# Minibinder variants against an Actinomycetes cupin domain protein

A tryptophan, set among aliphatic side chains and many acidic ones, marks the binding site on this target, the (S)-ureidoglycine aminohydrolase cupin domain-containing protein from Actinomycetes. Nothing here is measured: all structures and effects on binding are computed predictions.

Target sequence, possibly one domain of the protein: MTALPAAGTAVVDLVLAHEPLPADEVMSGAPTTAIAVLDDTGDREIGIWEMTPGTARDTEVDELFIVLSGRAIVVFEDPWLPDLEVGPGSVVRLAEGMRTTWTVTETLRKVYIA

Starting minibinder, 72 residues: SEPEREAMAEIIAVIKELLSVVQTEEDRRYVISKIIEFAKKHMGENPTLHKIIKYLKLLRKVLKEIKAKNAQ

This is the structural model for those sequences.
């Protein structure tokens, strides 16, 4: 169990351990992802997620995220919604069960609350 | 890795607790169906840490739901 310190945590420069995405999720490129949990002591989990360039499928959970850096297009496959371009300052809500395709063009780092 | 091992241990613990707190056959069937459904959606043959954490979060949400129902 991890807790944010009272003084907070600087997240821009965190070094994250990346791993390749499974081949059956990857549509293009060789993207890798990393995750670090910052706080999971309360009702919501707060963390950092990062993905390097490439295109991959995902199934989402209830989540609010804020993009710190990078650029991507999120395609909503089910339910269908218009394509969403995200970059620094984007604030987005994802719903549990959404099936998405992420195309990352610049390594994307986001803070998430889920 | 150490984070993956920790998250997997937490999944096991949550599943054990879920199965111990269900009080009706209806709730047992619901819990079992969610354990299976979420594993199929997120836990492939070689899941990333991100997928493992997603699964854990979904299981914790079901646990909270069952405990709240039991308290009514």
């Amino acid at each position: 169990m991890t807790a944010l310190p009272a003084a907070g945590t600087a997240v821009v420069d965190l070094v994250l351990a990346h791993e390749p995405l499974p081949a059956d999720e990857v549509m293009s490129g060789a993207p890798t992802t990393a995750i670090a949990v910052l706080d999971d002591t309360g009702d919501r989990e707060i963390g950092i997620w990062e993905m390097t360039p490439g295109t991959a499928r995902d199934t989402e959970v209830d989540e609010l995220f804020i993009v710190l850096s990078g650029r991507a297009i999120v395609v909503f496959e089910d339910p269908w919604l218009p394509d969403l371009e995200v970059g620094p300052g984007s604030v987005v809500r994802l719903a549990e069960g959404m099936r998405t395709t992420w195309t990352v063009t610049e390594t994307l780092r986001k803070v998430y609350i889920a | 890795s150490e984070p993956e091992r920790e998250a997997m241990a937490e999944i096991i613990a949550v599943i054990k607790e879920l199965l111990s707190v269900v009080q009706t056959e209806e709730d047992r069937r619901y819990v079992i169906s969610k354990i299976i459904e979420f594993a199929k959606k997120h836990m492939g043959e070689n899941p990333t840490l991100h997928k493992i954490i997603k699964y854990l979060k979904l299981l914790r949400k079901v646990l909270k739901e069952i405990k709240a129902k039991n308290a009514q």

The starting binder docks mainly through helix 3. Its Leu49, His50 and Ile53 gather around target Ile35, with His50 also meeting the tryptophan, Trp49, while lysines along the helix pair with target carboxylates. Each variant is built on the current lead, the best design up to that point, and compared with it.

1. Lys64Ile is flagged as probably binding more loosely than the starting design. Binder Lys64, late in helix 3, forms a salt bridge with target Asp43. Isoleucine cannot pair with a carboxylate, which may explain the decline, but the variant has no reliable modelled placement in which to check this. Lysine stays.

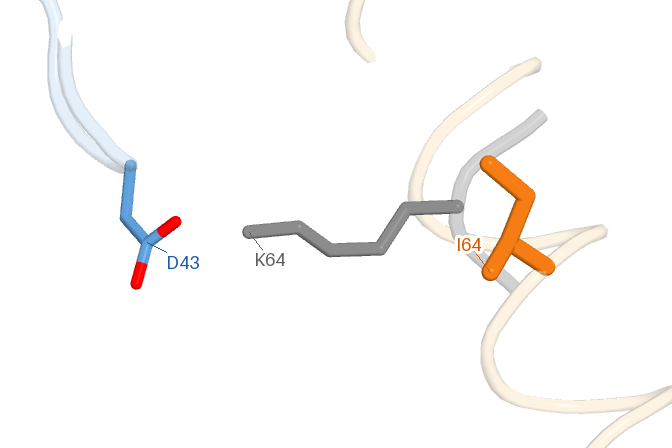
Lys64Ile overlaid on the earlier design's pose near target Asp43, with the old side chain gray, the new one orange and the target blue. In every panel, a dashed line is a polar contact in that particular model; the text follows the consensus of the predictions, so the two can differ.

2. Glu10Lys behaves in the prediction as a greatly improved binder. In helix 1, binder Glu10 has no steady partner, whereas lysine forms a salt bridge with target Asp40. Binder Arg60 also comes to rest against target Gly42. The charge reversal probably suits this acidic edge because it removes a negative charge while supplying a positive one. The variant becomes the current lead.

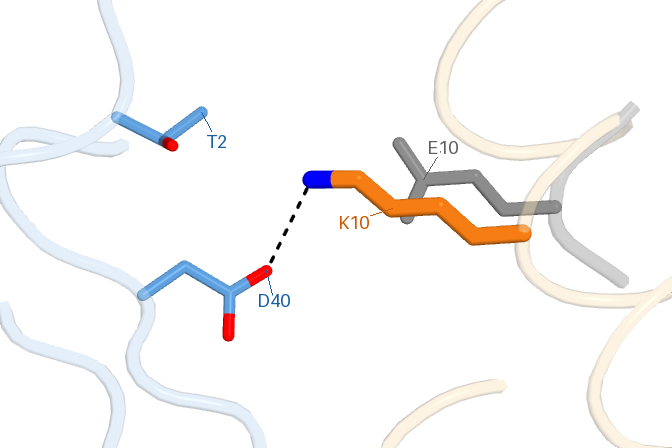
Glu10Lys with target Thr2 and Asp40.

3. The binder is changed by Thr48Tyr + Lys51Asn, and severely impaired binding is predicted. Binder Thr48, in the loop before helix 3, lies against target Glu19, Leu21 and Pro22, and binder Lys51 bridges to target Glu25 and Asp58. The variant cannot be placed with confidence. Tyrosine may crowd the target loop and asparagine gives up the charge, but their effects cannot be separated. Neither is kept.

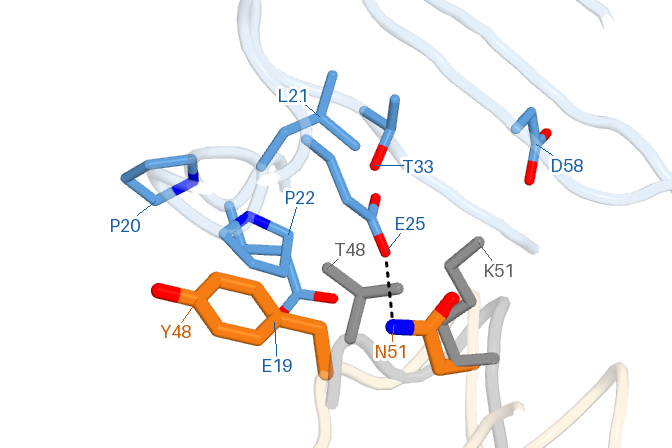
Thr48Tyr + Lys51Asn with target Glu19, Leu21, Pro22, Glu25 and Asp58.

4. Leu58Pro seems highly unfavorable to predicted binding. Binder Leu58 sits midway along helix 3 against target Val61 and Glu96, and with proline there no dependable pose emerges. Proline lacks the backbone amide hydrogen that a helix uses, so it probably distorts the main binding helix as well as removing leucine's packing. Leucine is retained.

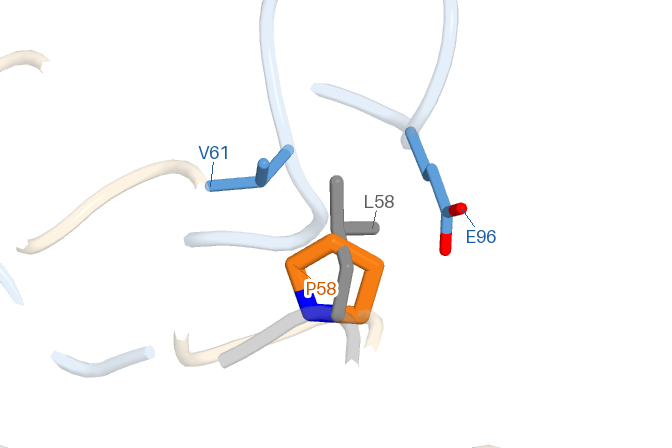
Leu58Pro with target Val61 and Glu96.

5. Ile53Leu is classed as enhancing predicted affinity. Isoleucine at this helix 3 position touches target Ile35; leucine keeps that contact and also reaches target Val37. Moving the branch point away from the backbone appears to fit this hydrophobic strand surface better, and leucine is generally more at home in a helix. The substitution joins the current lead.

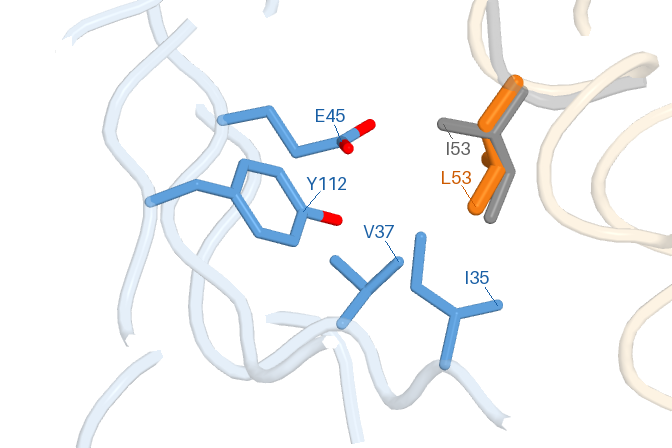
Ile53Leu with target Ile35, Val37, Glu45 and Tyr112.

6. Arg60Pro is flagged as a probably much looser binder than the current lead. Binder Arg60 pairs with target Asp40 and leans on target Gly42, while the proline variant has no trustworthy modelled arrangement. Those contacts could matter, but a proline inside helix 3 makes backbone disruption a likely cause. The variant is dropped.

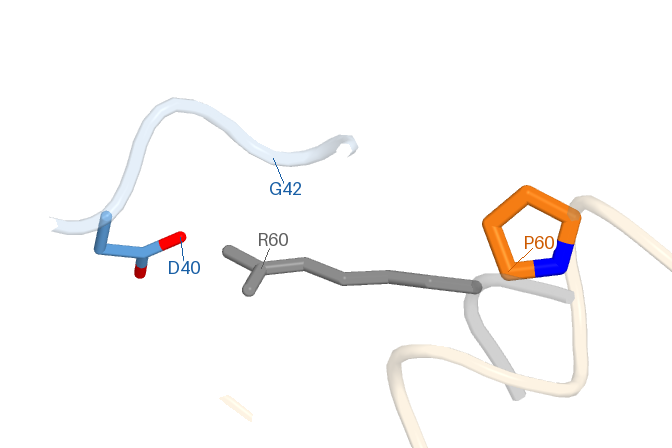
Arg60Pro overlaid on the earlier design's pose, with target Asp40 and Gly42.

7. His50Gln is predicted to behave about like the current lead. Near the start of helix 3, binder His50 rests against target Ile35 and Trp49 and hydrogen-bonds to the tryptophan. Glutamine does the same, suggesting that a polar side chain of similar reach can stand in for the ring. Histidine remains.

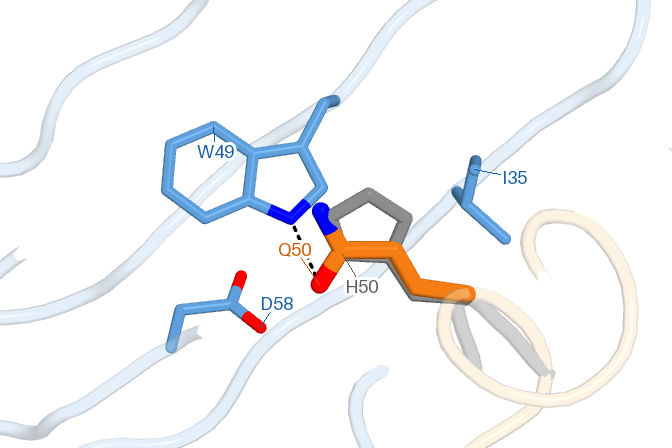
His50Gln with target Ile35, Trp49 and Asp58.

8. The binder receives His42Gln + Lys54Arg, and the computed result is impaired binding. In helix 2, binder residue 42 trades packing against target Thr59 for a hydrogen bond to its backbone. In helix 3, Arg54 preserves lysine's salt bridges to target Asp58 and Glu60, its bond to the Thr59 backbone and its contact with Val61. It adds a bridge to target Glu63 and packing against Glu60. These contacts do not explain the decline, and neither substitution can be singled out. Both are discarded.

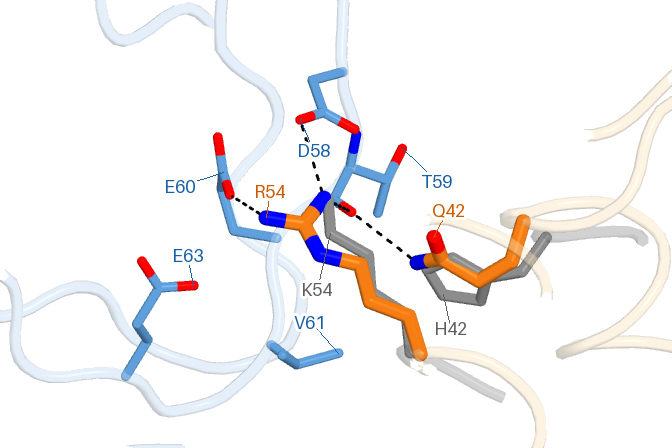
His42Gln + Lys54Arg with target Asp58, Thr59, Glu60, Val61 and Glu63.

9. Placed in the current lead, Glu4Lys appears favorable to modelled binding. Binder Glu4, early in helix 1, lies close to the like charge of target Glu19. Lysine turns that likely repulsion into a salt bridge, which plausibly accounts for the gain. Binder Lys57 also picks up contact with target Asp62. The substitution is carried forward.

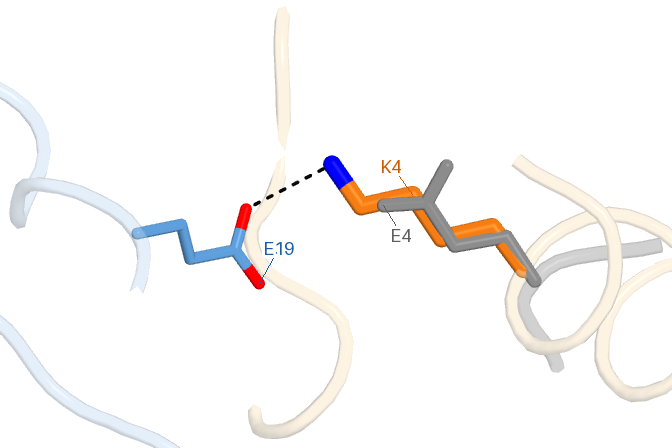
Glu4Lys with target Glu19.

10. Arg29Ala is classed as neutral for predicted affinity. Neither arginine nor alanine at this helix 2 position makes a lasting contact with the target, so trimming the side chain presumably takes little from the interface. The current lead is unchanged.

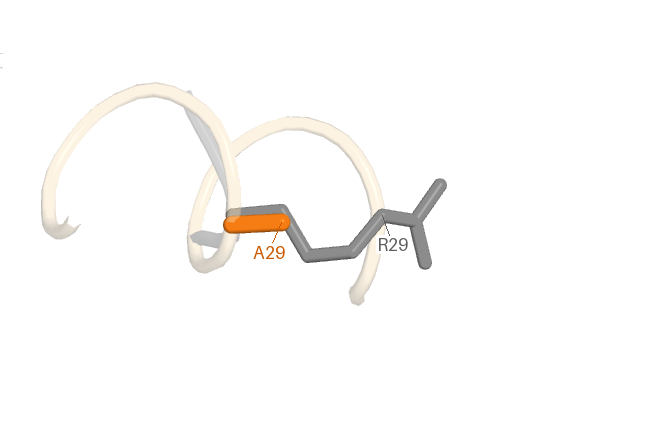
Arg29Ala, with no target residue near enough to draw.

11. Lys64Arg is probably indistinguishable from the current lead in predicted binding. In this lead, binder Lys64 only grazes target Asp43. Arginine lies against that aspartate, forms a salt bridge with it and hydrogen-bonds to the backbone of target Gly42. The fuller contact brings no clear benefit, perhaps because water competes for polar groups at the interface edge. The variant is not adopted.

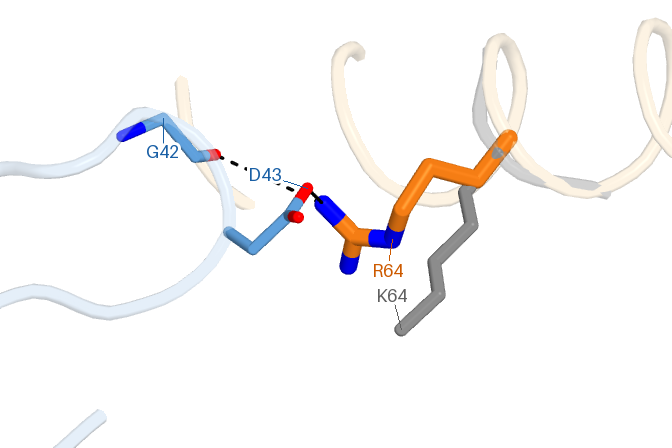
Lys64Arg with target Gly42 and Asp43.

12. Arg60Asn behaves, as modelled, much like the current lead. Asparagine loses arginine's bridge to target Asp40 and its contact with Gly42, and binder Leu53 no longer touches target Val37. This tolerance suggests that the damage from Arg60Pro comes mainly from proline's effect on the helix. Arginine stays.

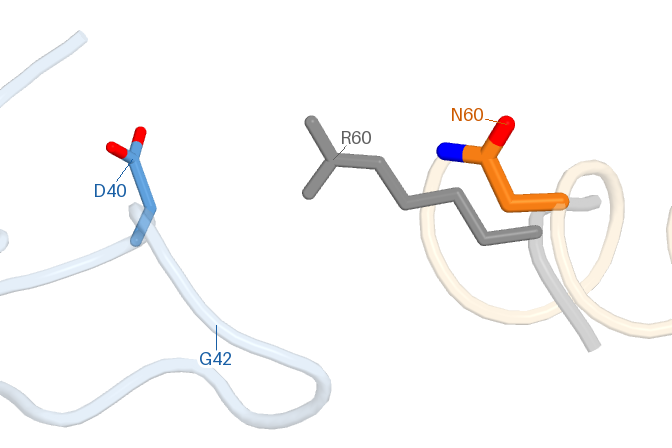
Arg60Asn with target Asp40 and Gly42.

13. The binder is changed by Lys61Gln, with no net effect expected on binding. In helix 3, binder Lys61 forms salt bridges with target Asp62 and Glu96, while glutamine offers only a hydrogen bond to Glu96. A neutral polar contact appears sufficient here. The current lead keeps lysine.

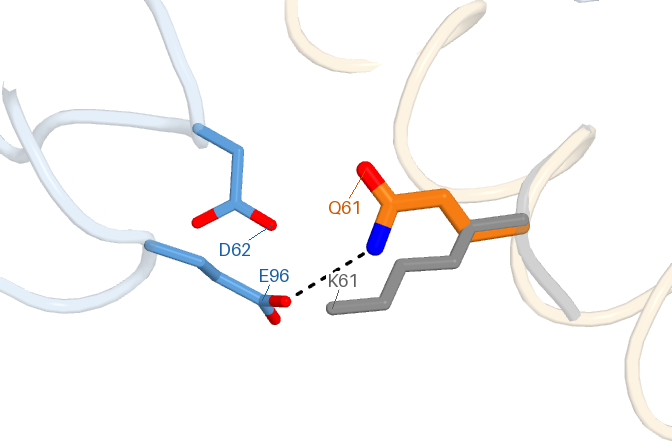
Lys61Gln with target Asp62 and Glu96.

14. Thr48Trp + His50Leu seems strongly unfavorable to predicted binding. Binder Thr48 fits against target Glu19 and Pro22, and binder His50 against target Ile35 and Trp49; the variant finds no convincing pose. Tryptophan may be too large for the loop, and leucine's side chain cannot hydrogen-bond to Trp49. Both variants with a bulky residue 48 fare badly, but each carries another substitution, so the cause stays open. The pair is rejected.

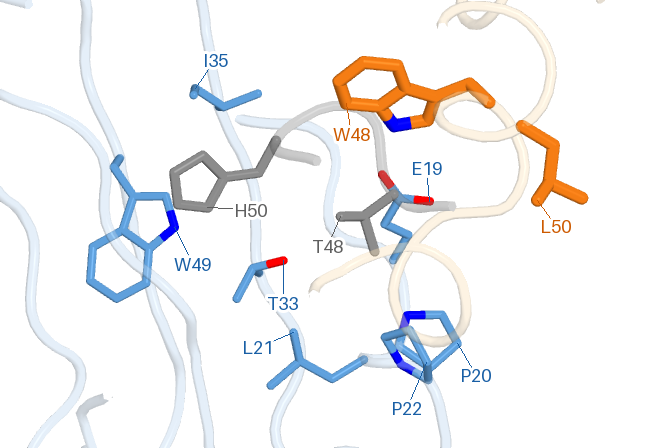
Thr48Trp + His50Leu overlaid on the earlier design's pose, with target Glu19, Pro22, Ile35 and Trp49.

15. Lys57Val + Lys64Arg is classed as affinity-enhancing in the prediction. In helix 3, Val57 keeps lysine's packing against target Val61 and Ala114 but lets go of Asp62. Binder Arg64 hydrogen-bonds to the backbone of target Asp43, though it nears the like charge of target Arg44. Binder Arg60 gains a bridge to target Glu45 and leaves Gly42. Since Lys64Arg alone changes little in the same lead, valine is the likelier contributor, perhaps because a compact nonpolar side chain suits its nonpolar partners. A joint effect remains possible, and both substitutions are carried forward.

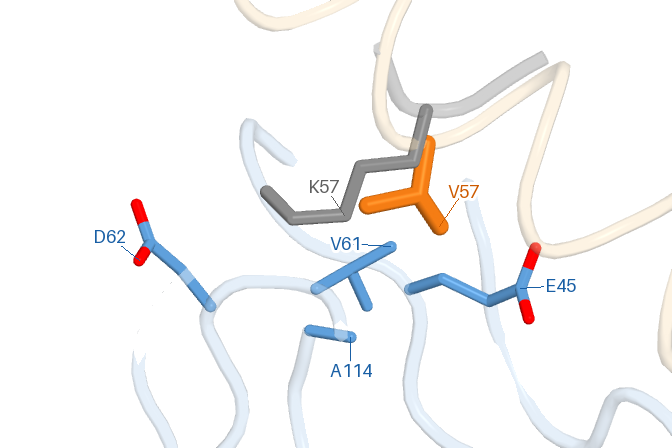
Lys57Val with target Glu45, Val61, Asp62 and Ala114.

16. Leu53Tyr is flagged as probably on a par with the current lead in computed binding. Tyrosine maintains leucine's contacts with target Ile35 and Val37 and extends to target Glu45, while binder Arg60 adds packing against target Asp40. There appears to be room for a ring at this helix 3 position, but no clear reward for it. Leucine is kept.

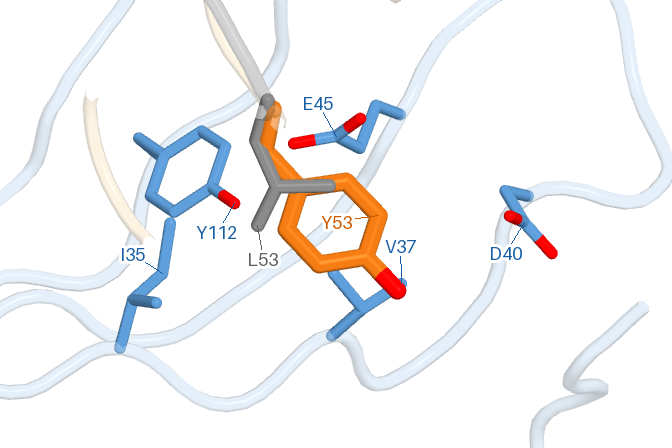
Leu53Tyr with target Ile35, Val37, Asp40, Glu45 and Tyr112.

The best design overall is variant 15, which carries Glu4Lys + Glu10Lys + Ile53Leu + Lys57Val + Lys64Arg. It ranks far above the start in predicted binding, and its interface is modelled with confidence.

Final sequence: SEPKREAMAKIIAVIKELLSVVQTEEDRRYVISKIIEFAKKHMGENPTLHKILKYLVLLRKVLREIKAKNAQ

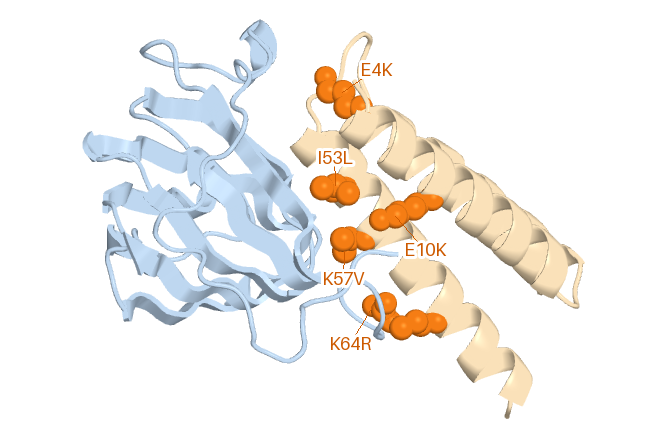
The whole final complex, with the target pale blue, the binder pale orange and side chains that differ from the start as orange spheres.

Against this target, the predictions favor an unbroken helix 3 with a nonpolar center. Binder Leu49 and Leu53 cover target Ile35, with Leu53 reaching Val37 and tyrosine serving about equally in its place. Binder Val57 and Leu58 meet target Val61. Binder position 50 does comparably well with histidine or glutamine, either of which hydrogen-bonds to target Trp49.

Around that center, the predictions favor positive charge facing the target's acids, most clearly binder Lys10 opposite target Asp40, then binder Lys4 opposite target Glu19. Binder Lys51 and Lys54 engage the target's Glu25, Asp58 and Glu60 cluster, though neither is tested alone. Binder position 64 does better with a basic residue than with isoleucine, whereas positions 60 and 61 each tolerate a neutral amide.

The predictions disfavor proline within helix 3 and glutamate at binder positions 4 and 10. On the evidence of paired substitutions only, they also argue for keeping a small residue at binder position 48 and for leaving His42 and Lys54 as they are. Extra polar contacts alone are no assurance of better predicted binding.